# Shaping a nanobody against a HicB antitoxin

The nanobody covers a surface where a beta strand runs beside a helix, with hydrophobic side chains between them and acidic ones around the rim. That surface belongs to our target, a type II toxin-antitoxin system HicB family antitoxin from unclassified Caudoviricetes.

Target sequence: MKDSYSTIEVEVLLNEKLQYMGVFGSIRWSEADSCWHGKILGTKHLITYEGDSFEELKRSFKEVVEFTLDRYS

Starting nanobody: QVQLVESGGSLVQPGGSLRLSCAASGRTSSLLAVGWFRQAPGKEREFVAAIIKRTGDANYADSAKGRFTLSRDNTKNTVYLQMNSLKPDDTAVYYCAASILLADPAPQIWYKYWGQGTQVTVSS

All structures and binding effects here are model predictions, not experimental measurements. Residues are numbered sequentially along each chain, without an antibody numbering scheme. Every edit is to the nanobody, and each variant is built on and compared with the current lead, initially the starting design.

## 1. L102N and I109G

In the third binding loop, CDR3, Leu102 hydrogen-bonds backbone to backbone with target Thr48, and Ile109 rests against target Arg71. Do L102N and I109G raise, lower or preserve predicted binding?

Result: They lower it sharply, and no reliable binding arrangement emerges. Lost hydrophobic surface and glycine's flexibility may both contribute.

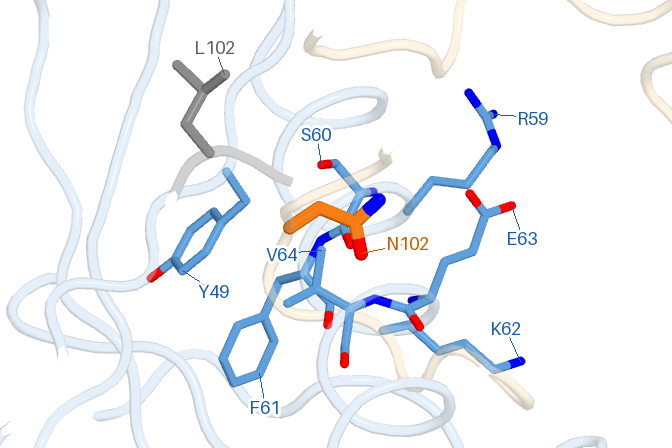
L102N overlaid on the earlier pose, with the old side chain gray, the new one orange and target residues, including Tyr49 and Glu63, blue. These views use one predicted model apiece and draw its polar contacts as dashes; the text goes by what most predictions agree on, which may be fewer bonds.

## 2. I109Q and K112V

Ile109 and Lys112 of CDR3 meet the target helix at Arg71 and Phe67, respectively. Briefly: I109Q with K112V, and predicted binding?

Result: Greatly impaired. The nanobody's placement becomes uncertain. Valine may lack the reach to cover the aromatic ring, but either edit could be responsible.

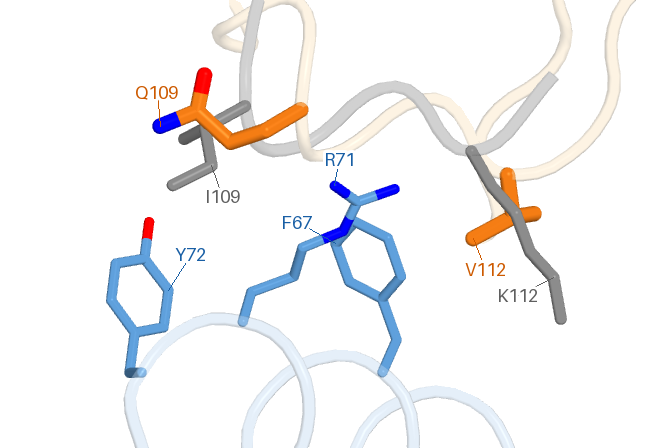
I109Q and K112V with target Phe67, Arg71 and Tyr72.

## 3. L102I and P107D

Leu102 pairs with the backbone of target Thr48, while Pro107, also in CDR3, has no lasting target contact. Do L102I and P107D bring stronger predicted binding than the current lead's?

Result: Yes, stronger binding is predicted, and both edits carry forward. Ile102 keeps the backbone bond, and Asp107 finds no steady partner. Binder Trp110 gains target His45 but loses target Phe67 and Thr68, and binder Asp104 loses its backbone bond to target Leu46. Beta-branched isoleucine may favor strand pairing, or removing proline may relax the loop.

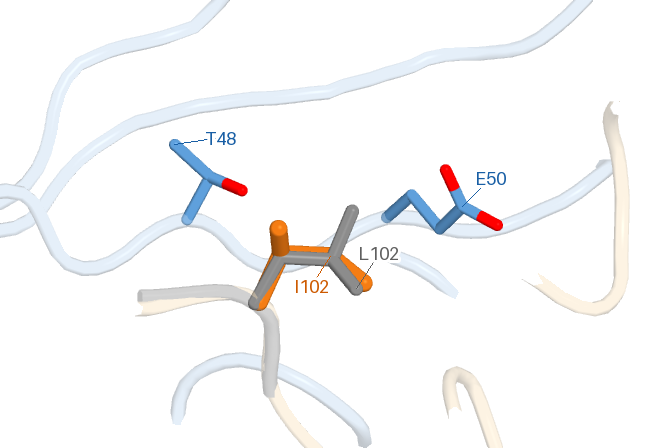
L102I with target Thr48 and Glu50.

## 4. R54N and I109D

Arg54 in CDR2 lies against target Asp33, Cys35 and Glu50, forming salt bridges with Glu50 and Asp52. Ile109 touches target Arg71. Is modelled binding raised, lowered or preserved by R54N and I109D?

Result: Lowered by a wide margin, with no dependable complex. Neutral asparagine cannot form salt bridges, a likely cost, though Asp109 may also hurt.

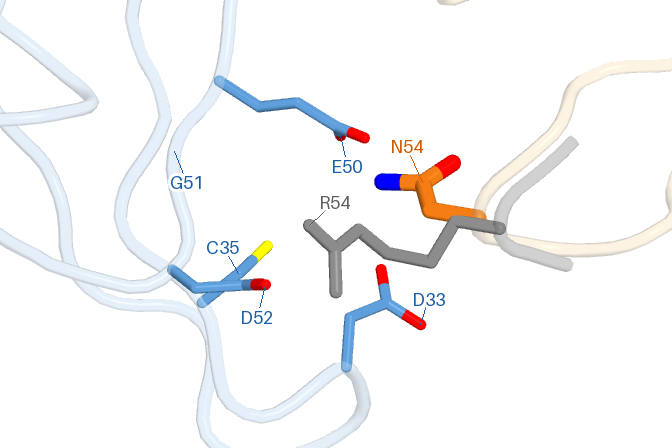
R54N overlaid on the earlier pose, with target Asp33, Glu50 and Asp52.

## 5. I100T and Y111S

In CDR3, Ile100 sits against target Glu63 and Val64, and Tyr111 grazes target Phe67 and Arg71. In short, what do I100T and Y111S do to computed binding?

Result: They impair it severely, leaving the docking unresolved. Smaller polar side chains may cover the helix poorly or weaken the loop's internal support.

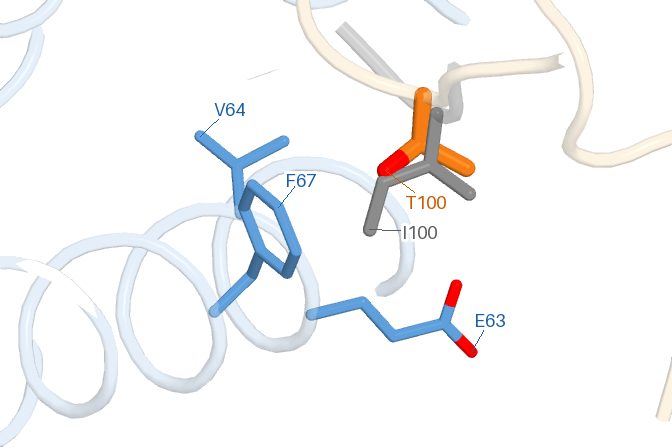
I100T overlaid on the earlier pose, with target Glu63, Val64 and Phe67.

## 6. R54Y and W110I

Arg54 bridges to target Glu50 and Asp52, while Trp110 in CDR3 nestles against target His45, Ile47 and Tyr72. Are R54Y and W110I expected to strengthen binding over the current lead?

Result: No, predicted binding weakens greatly, and no trustworthy interface appears. The variant gives up a complementary charge and a broad ring, and either loss might suffice.

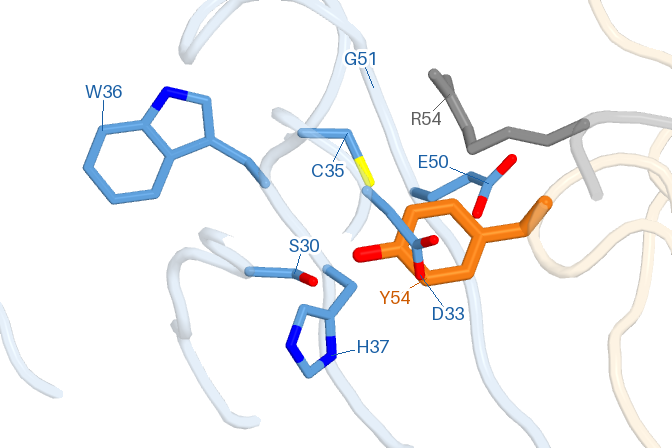
R54Y overlaid on the earlier pose, with target Asp33, Cys35 and Glu50.

## 7. L101F and W110Y

Leu101 in CDR3 sits among target Ile47, Val64 and Phe67, sharing Ile47 with the binder's Trp110. Do L101F and W110Y raise, lower or preserve predicted binding?

Result: They lower it steeply, and the new contacts cannot be assigned. Rigid phenylalanine may crowd this patch, or tyrosine may cover too little of it.

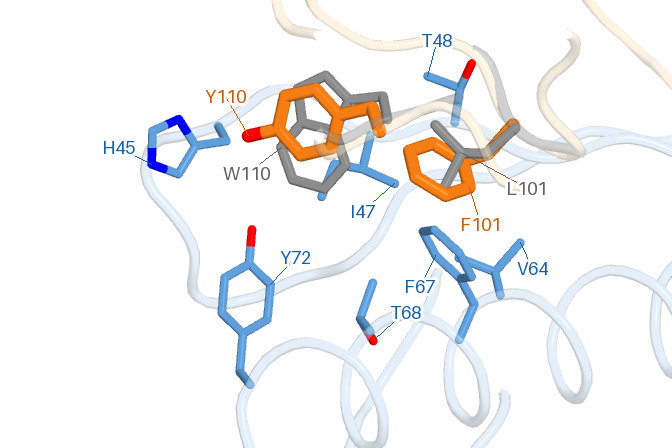
L101F and W110Y with target His45, Ile47, Val64, Phe67 and Tyr72.

## 8. D57S and L101M

Asp57 in CDR2 has no consistent target partner, while Leu101 touches target Ile47, Val64 and Phe67. Briefly: D57S with L101M, and modelled binding?

Result: Improved, and this variant becomes the current lead. Met101 retains those contacts and adds target Thr68, plausibly because its flexible, unbranched chain reaches farther. Removing a negative charge may also help against an acidic target, so neither edit earns sole credit.

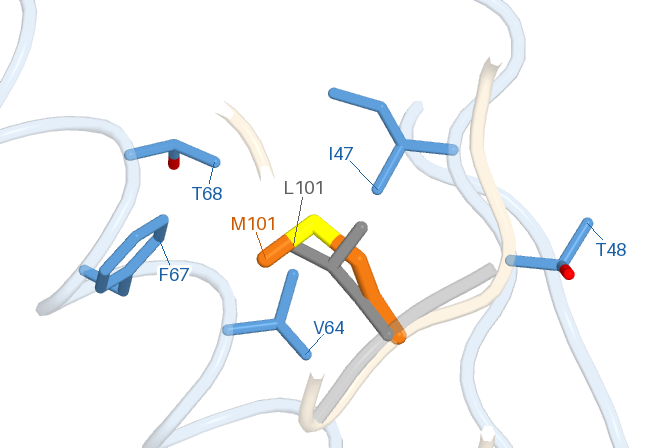
L101M with target Ile47, Val64, Phe67 and Thr68.

## 9. Y111T and K112S

Tyr111 brushes target Phe67 and Arg71, and Lys112 leans on that same Phe67. Do Y111T and K112S yield stronger computed binding than the current lead's?

Result: No, it becomes far weaker, with no convincing placement. Short side chains may leave target Phe67 exposed, an idea consistent with variant 2.

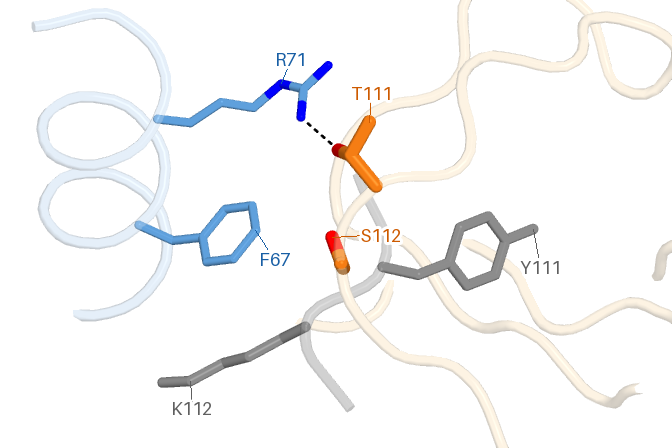
Y111T and K112S with target Phe67 and Arg71.

## 10. L32K and I100W

Leu32 in CDR1 covers target Tyr49 and Glu50 on the strand, and Ile100 covers target Glu63 and Val64 on the helix. Is predicted binding raised, lowered or preserved by L32K and I100W?

Result: Lowered drastically, and the bound geometry is unclear. Lysine may be costly to bury even beside a glutamate, and tryptophan may be too bulky.

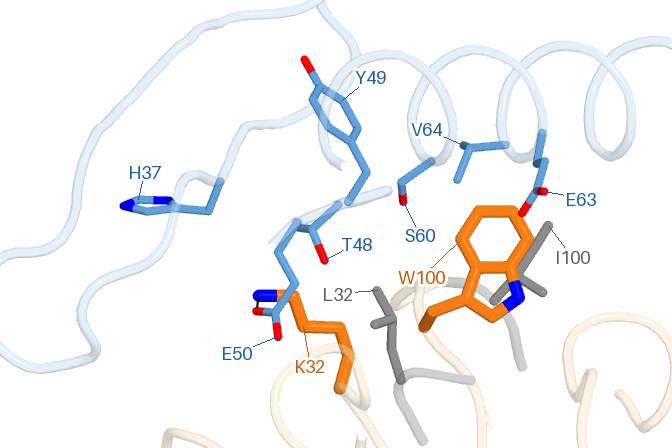
L32K and I100W with target Tyr49, Glu50, Glu63 and Val64.

## 11. I52K and I109Q

Ile52 in CDR2 makes no persistent target contact, and Ile109 now has a backbone hydrogen bond to target Arg71. How do I52K and I109Q leave predicted binding?

Result: Improved, and both join the current lead. Gln109 keeps the bond, while Lys52 has no steady partner. Binder Trp110 regains target Thr68, and binder Arg54 loses its packing against target Glu50 but keeps the salt bridge. Lysine may add longer-range attraction to the acidic surface, though the contacts do not settle the cause. Since I109Q is tolerated here, K112V becomes the likelier culprit in variant 2.

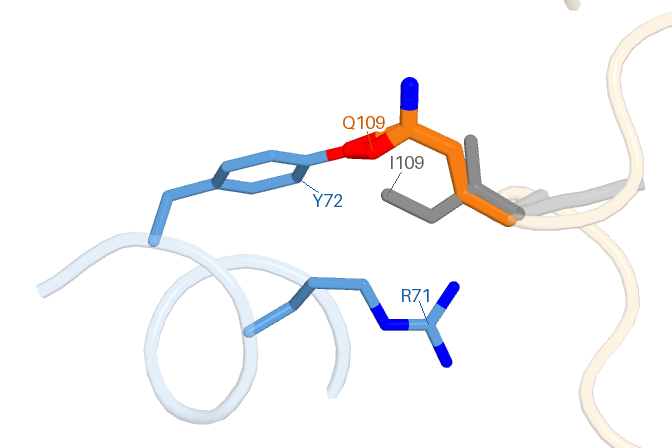
I109Q with target Arg71 and Tyr72.

## 12. R27K and Q109E

Arg27 in CDR1 forms a salt bridge with target Glu63, close to the like-charged target Arg59. Gln109 has its backbone bond to target Arg71. Do R27K and Q109E bring stronger modelled binding than the current lead's?

Result: No, it weakens greatly. Those interactions persist, and Glu109 even adds a hydrogen bond to target Tyr72, but binder Met101 and Trp110 both lose target Thr68. Looser packing may outweigh the added bond.

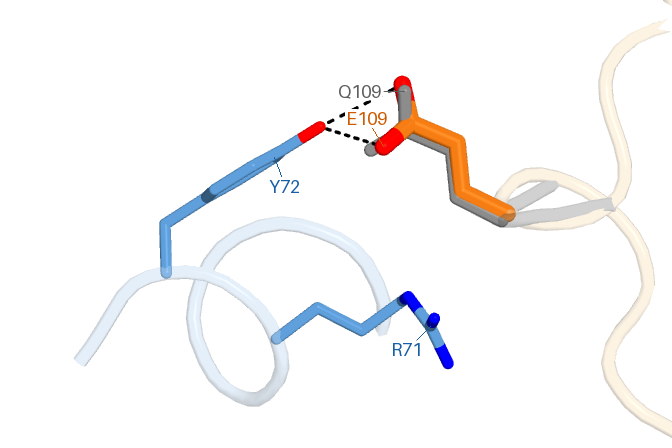
Q109E with target Arg71 and Tyr72.

## 13. S30F and L32F

In CDR1, Ser30 skims target Glu63, and Leu32 rests on target Tyr49 and Glu50. Do S30F and L32F raise, lower or preserve computed binding?

Result: They lower it heavily, and no credible complex is found. Two aromatic rings may need more room than this partly charged surface allows.

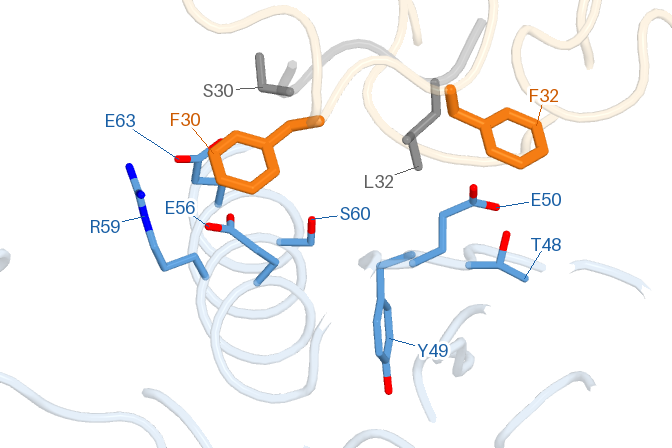
S30F and L32F with target Tyr49, Glu50 and Glu63.

## 14. I102V and W110L

Ile102 pairs with the backbone of target Thr48, and Trp110 spans target His45, Ile47, Thr68 and Tyr72. Briefly: I102V with W110L, and expected binding?

Result: Badly impaired, with the nanobody's position in doubt. Valine retains beta branching, so suspicion falls on losing tryptophan's ring system, as in variants 6 and 7, although none isolates that change.

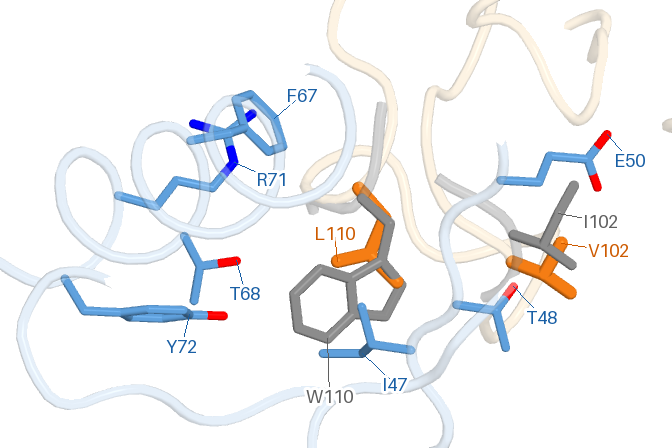
I102V and W110L with target Ile47, Thr48, Thr68 and Tyr72.

## 15. A103V and Y111W

In CDR3, Ala103 lightly touches target Leu46 and Ile47, and Tyr111 just reaches target Phe67. Do A103V and Y111W strengthen predicted binding beyond the current lead's?

Result: No, it falls a long way, and the interface is unresolved. Both edits add bulk, which may distort the loop even where target contact is light.

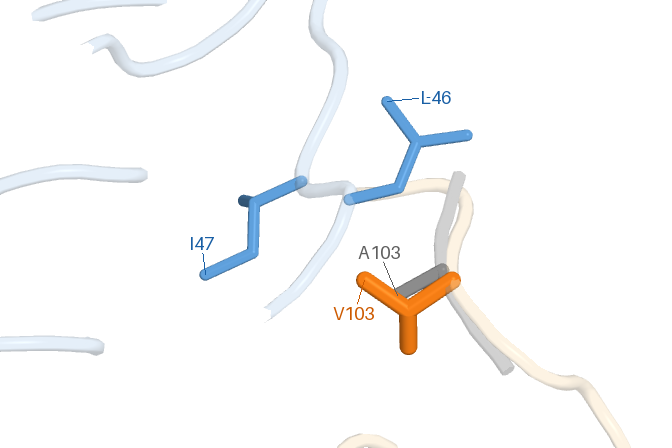
A103V with target Leu46 and Ile47.

## 16. S30R and Q109A

Ser30 makes glancing contact with target Glu63, and Gln109 holds its backbone bond to target Arg71. Is modelled binding raised, lowered or preserved by S30R and Q109A?

Result: Lowered sharply. Yet Arg30 lies against target Glu63 and forms a salt bridge with it, and Ala109 keeps the backbone bond. The contacts do not explain this loss.

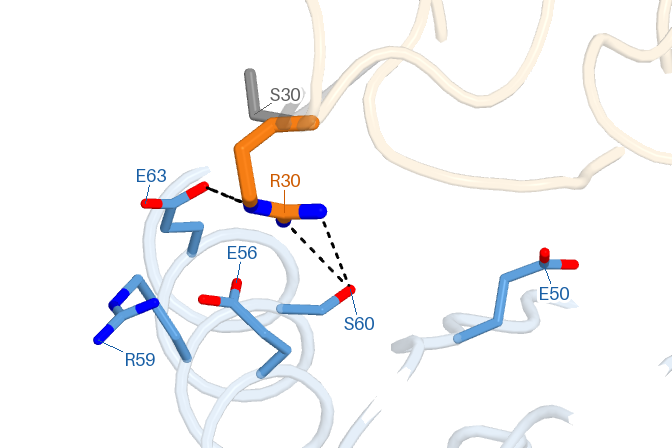
S30R with target Arg59, Ser60 and Glu63.

## 17. R54F and I100L

Arg54 touches target Asp33 and Cys35 and bridges to Glu50 and Asp52, while Ile100 meets target Glu63 and Val64. In short, what do R54F and I100L do to predicted binding?

Result: They impair it greatly, leaving no reliable arrangement. Like asparagine and tyrosine, phenylalanine lacks the charge to complement this acidic patch, a probable cause, though leucine's different branching could also matter.

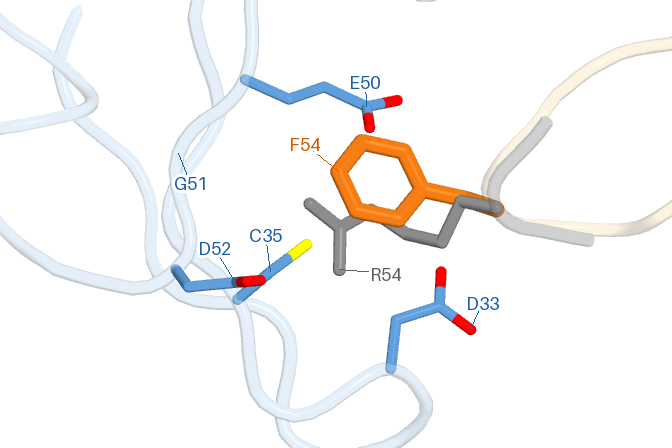
R54F overlaid on the earlier pose, with target Asp33, Cys35, Glu50 and Asp52.

## What this target wants from a binder

The best design is variant 11, which carries I52K, D57S, L101M, L102I, P107D and I109Q. Its predicted binding is far better than the starting design's, and its interface is modelled with confidence.

Final nanobody: QVQLVESGGSLVQPGGSLRLSCAASGRTSSLLAVGWFRQAPGKEREFVAAIKKRTGSANYADSAKGRFTLSRDNTKNTVYLQMNSLKPDDTAVYYCAASIMIADPADQQWYKYWGQGTQVTVSS

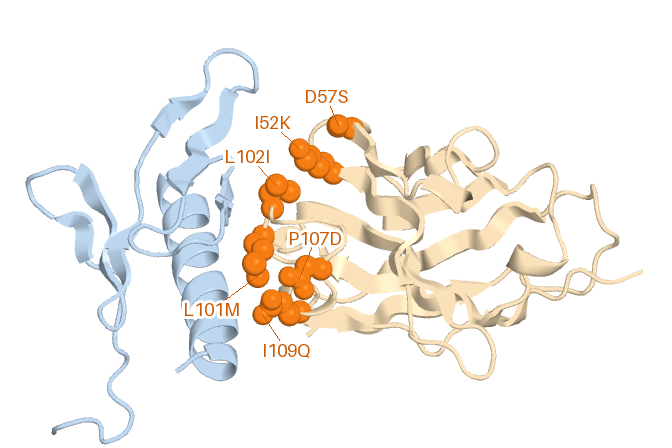
The final complex, with the target pale blue, the binder pale orange and side chains that differ from the start as orange spheres.

The predictions favor a closely fitted, largely hydrophobic CDR3 face. Binder Ile100 covers target Glu63 and Val64, flexible Met101 reaches target Ile47, Val64, Phe67 and Thr68, and broad Trp110 spans target His45, Ile47, Thr68 and Tyr72. The long Lys112 side chain rests on target Phe67, while beta-branched Ile102 and neutral, polar Gln109 supply backbone bonds to target Thr48 and Arg71.

Around that core, they favor binder Arg54 against target Glu50 and Asp52, binder Arg27 against target Glu63, and the medium-sized, hydrophobic Leu32 on the target strand.

They disfavor variants that remove the charge at binder position 54, shrink 110 or 112, replace Ile100 or Tyr111, or put rings at 30, 32 or 101. Because edits come in pairs, each of these warnings is an inference. An extra hydrogen bond or salt bridge is no guarantee of better predicted binding: the favored variants keep the main side-chain contacts and make only modest changes in the hydrophobic core.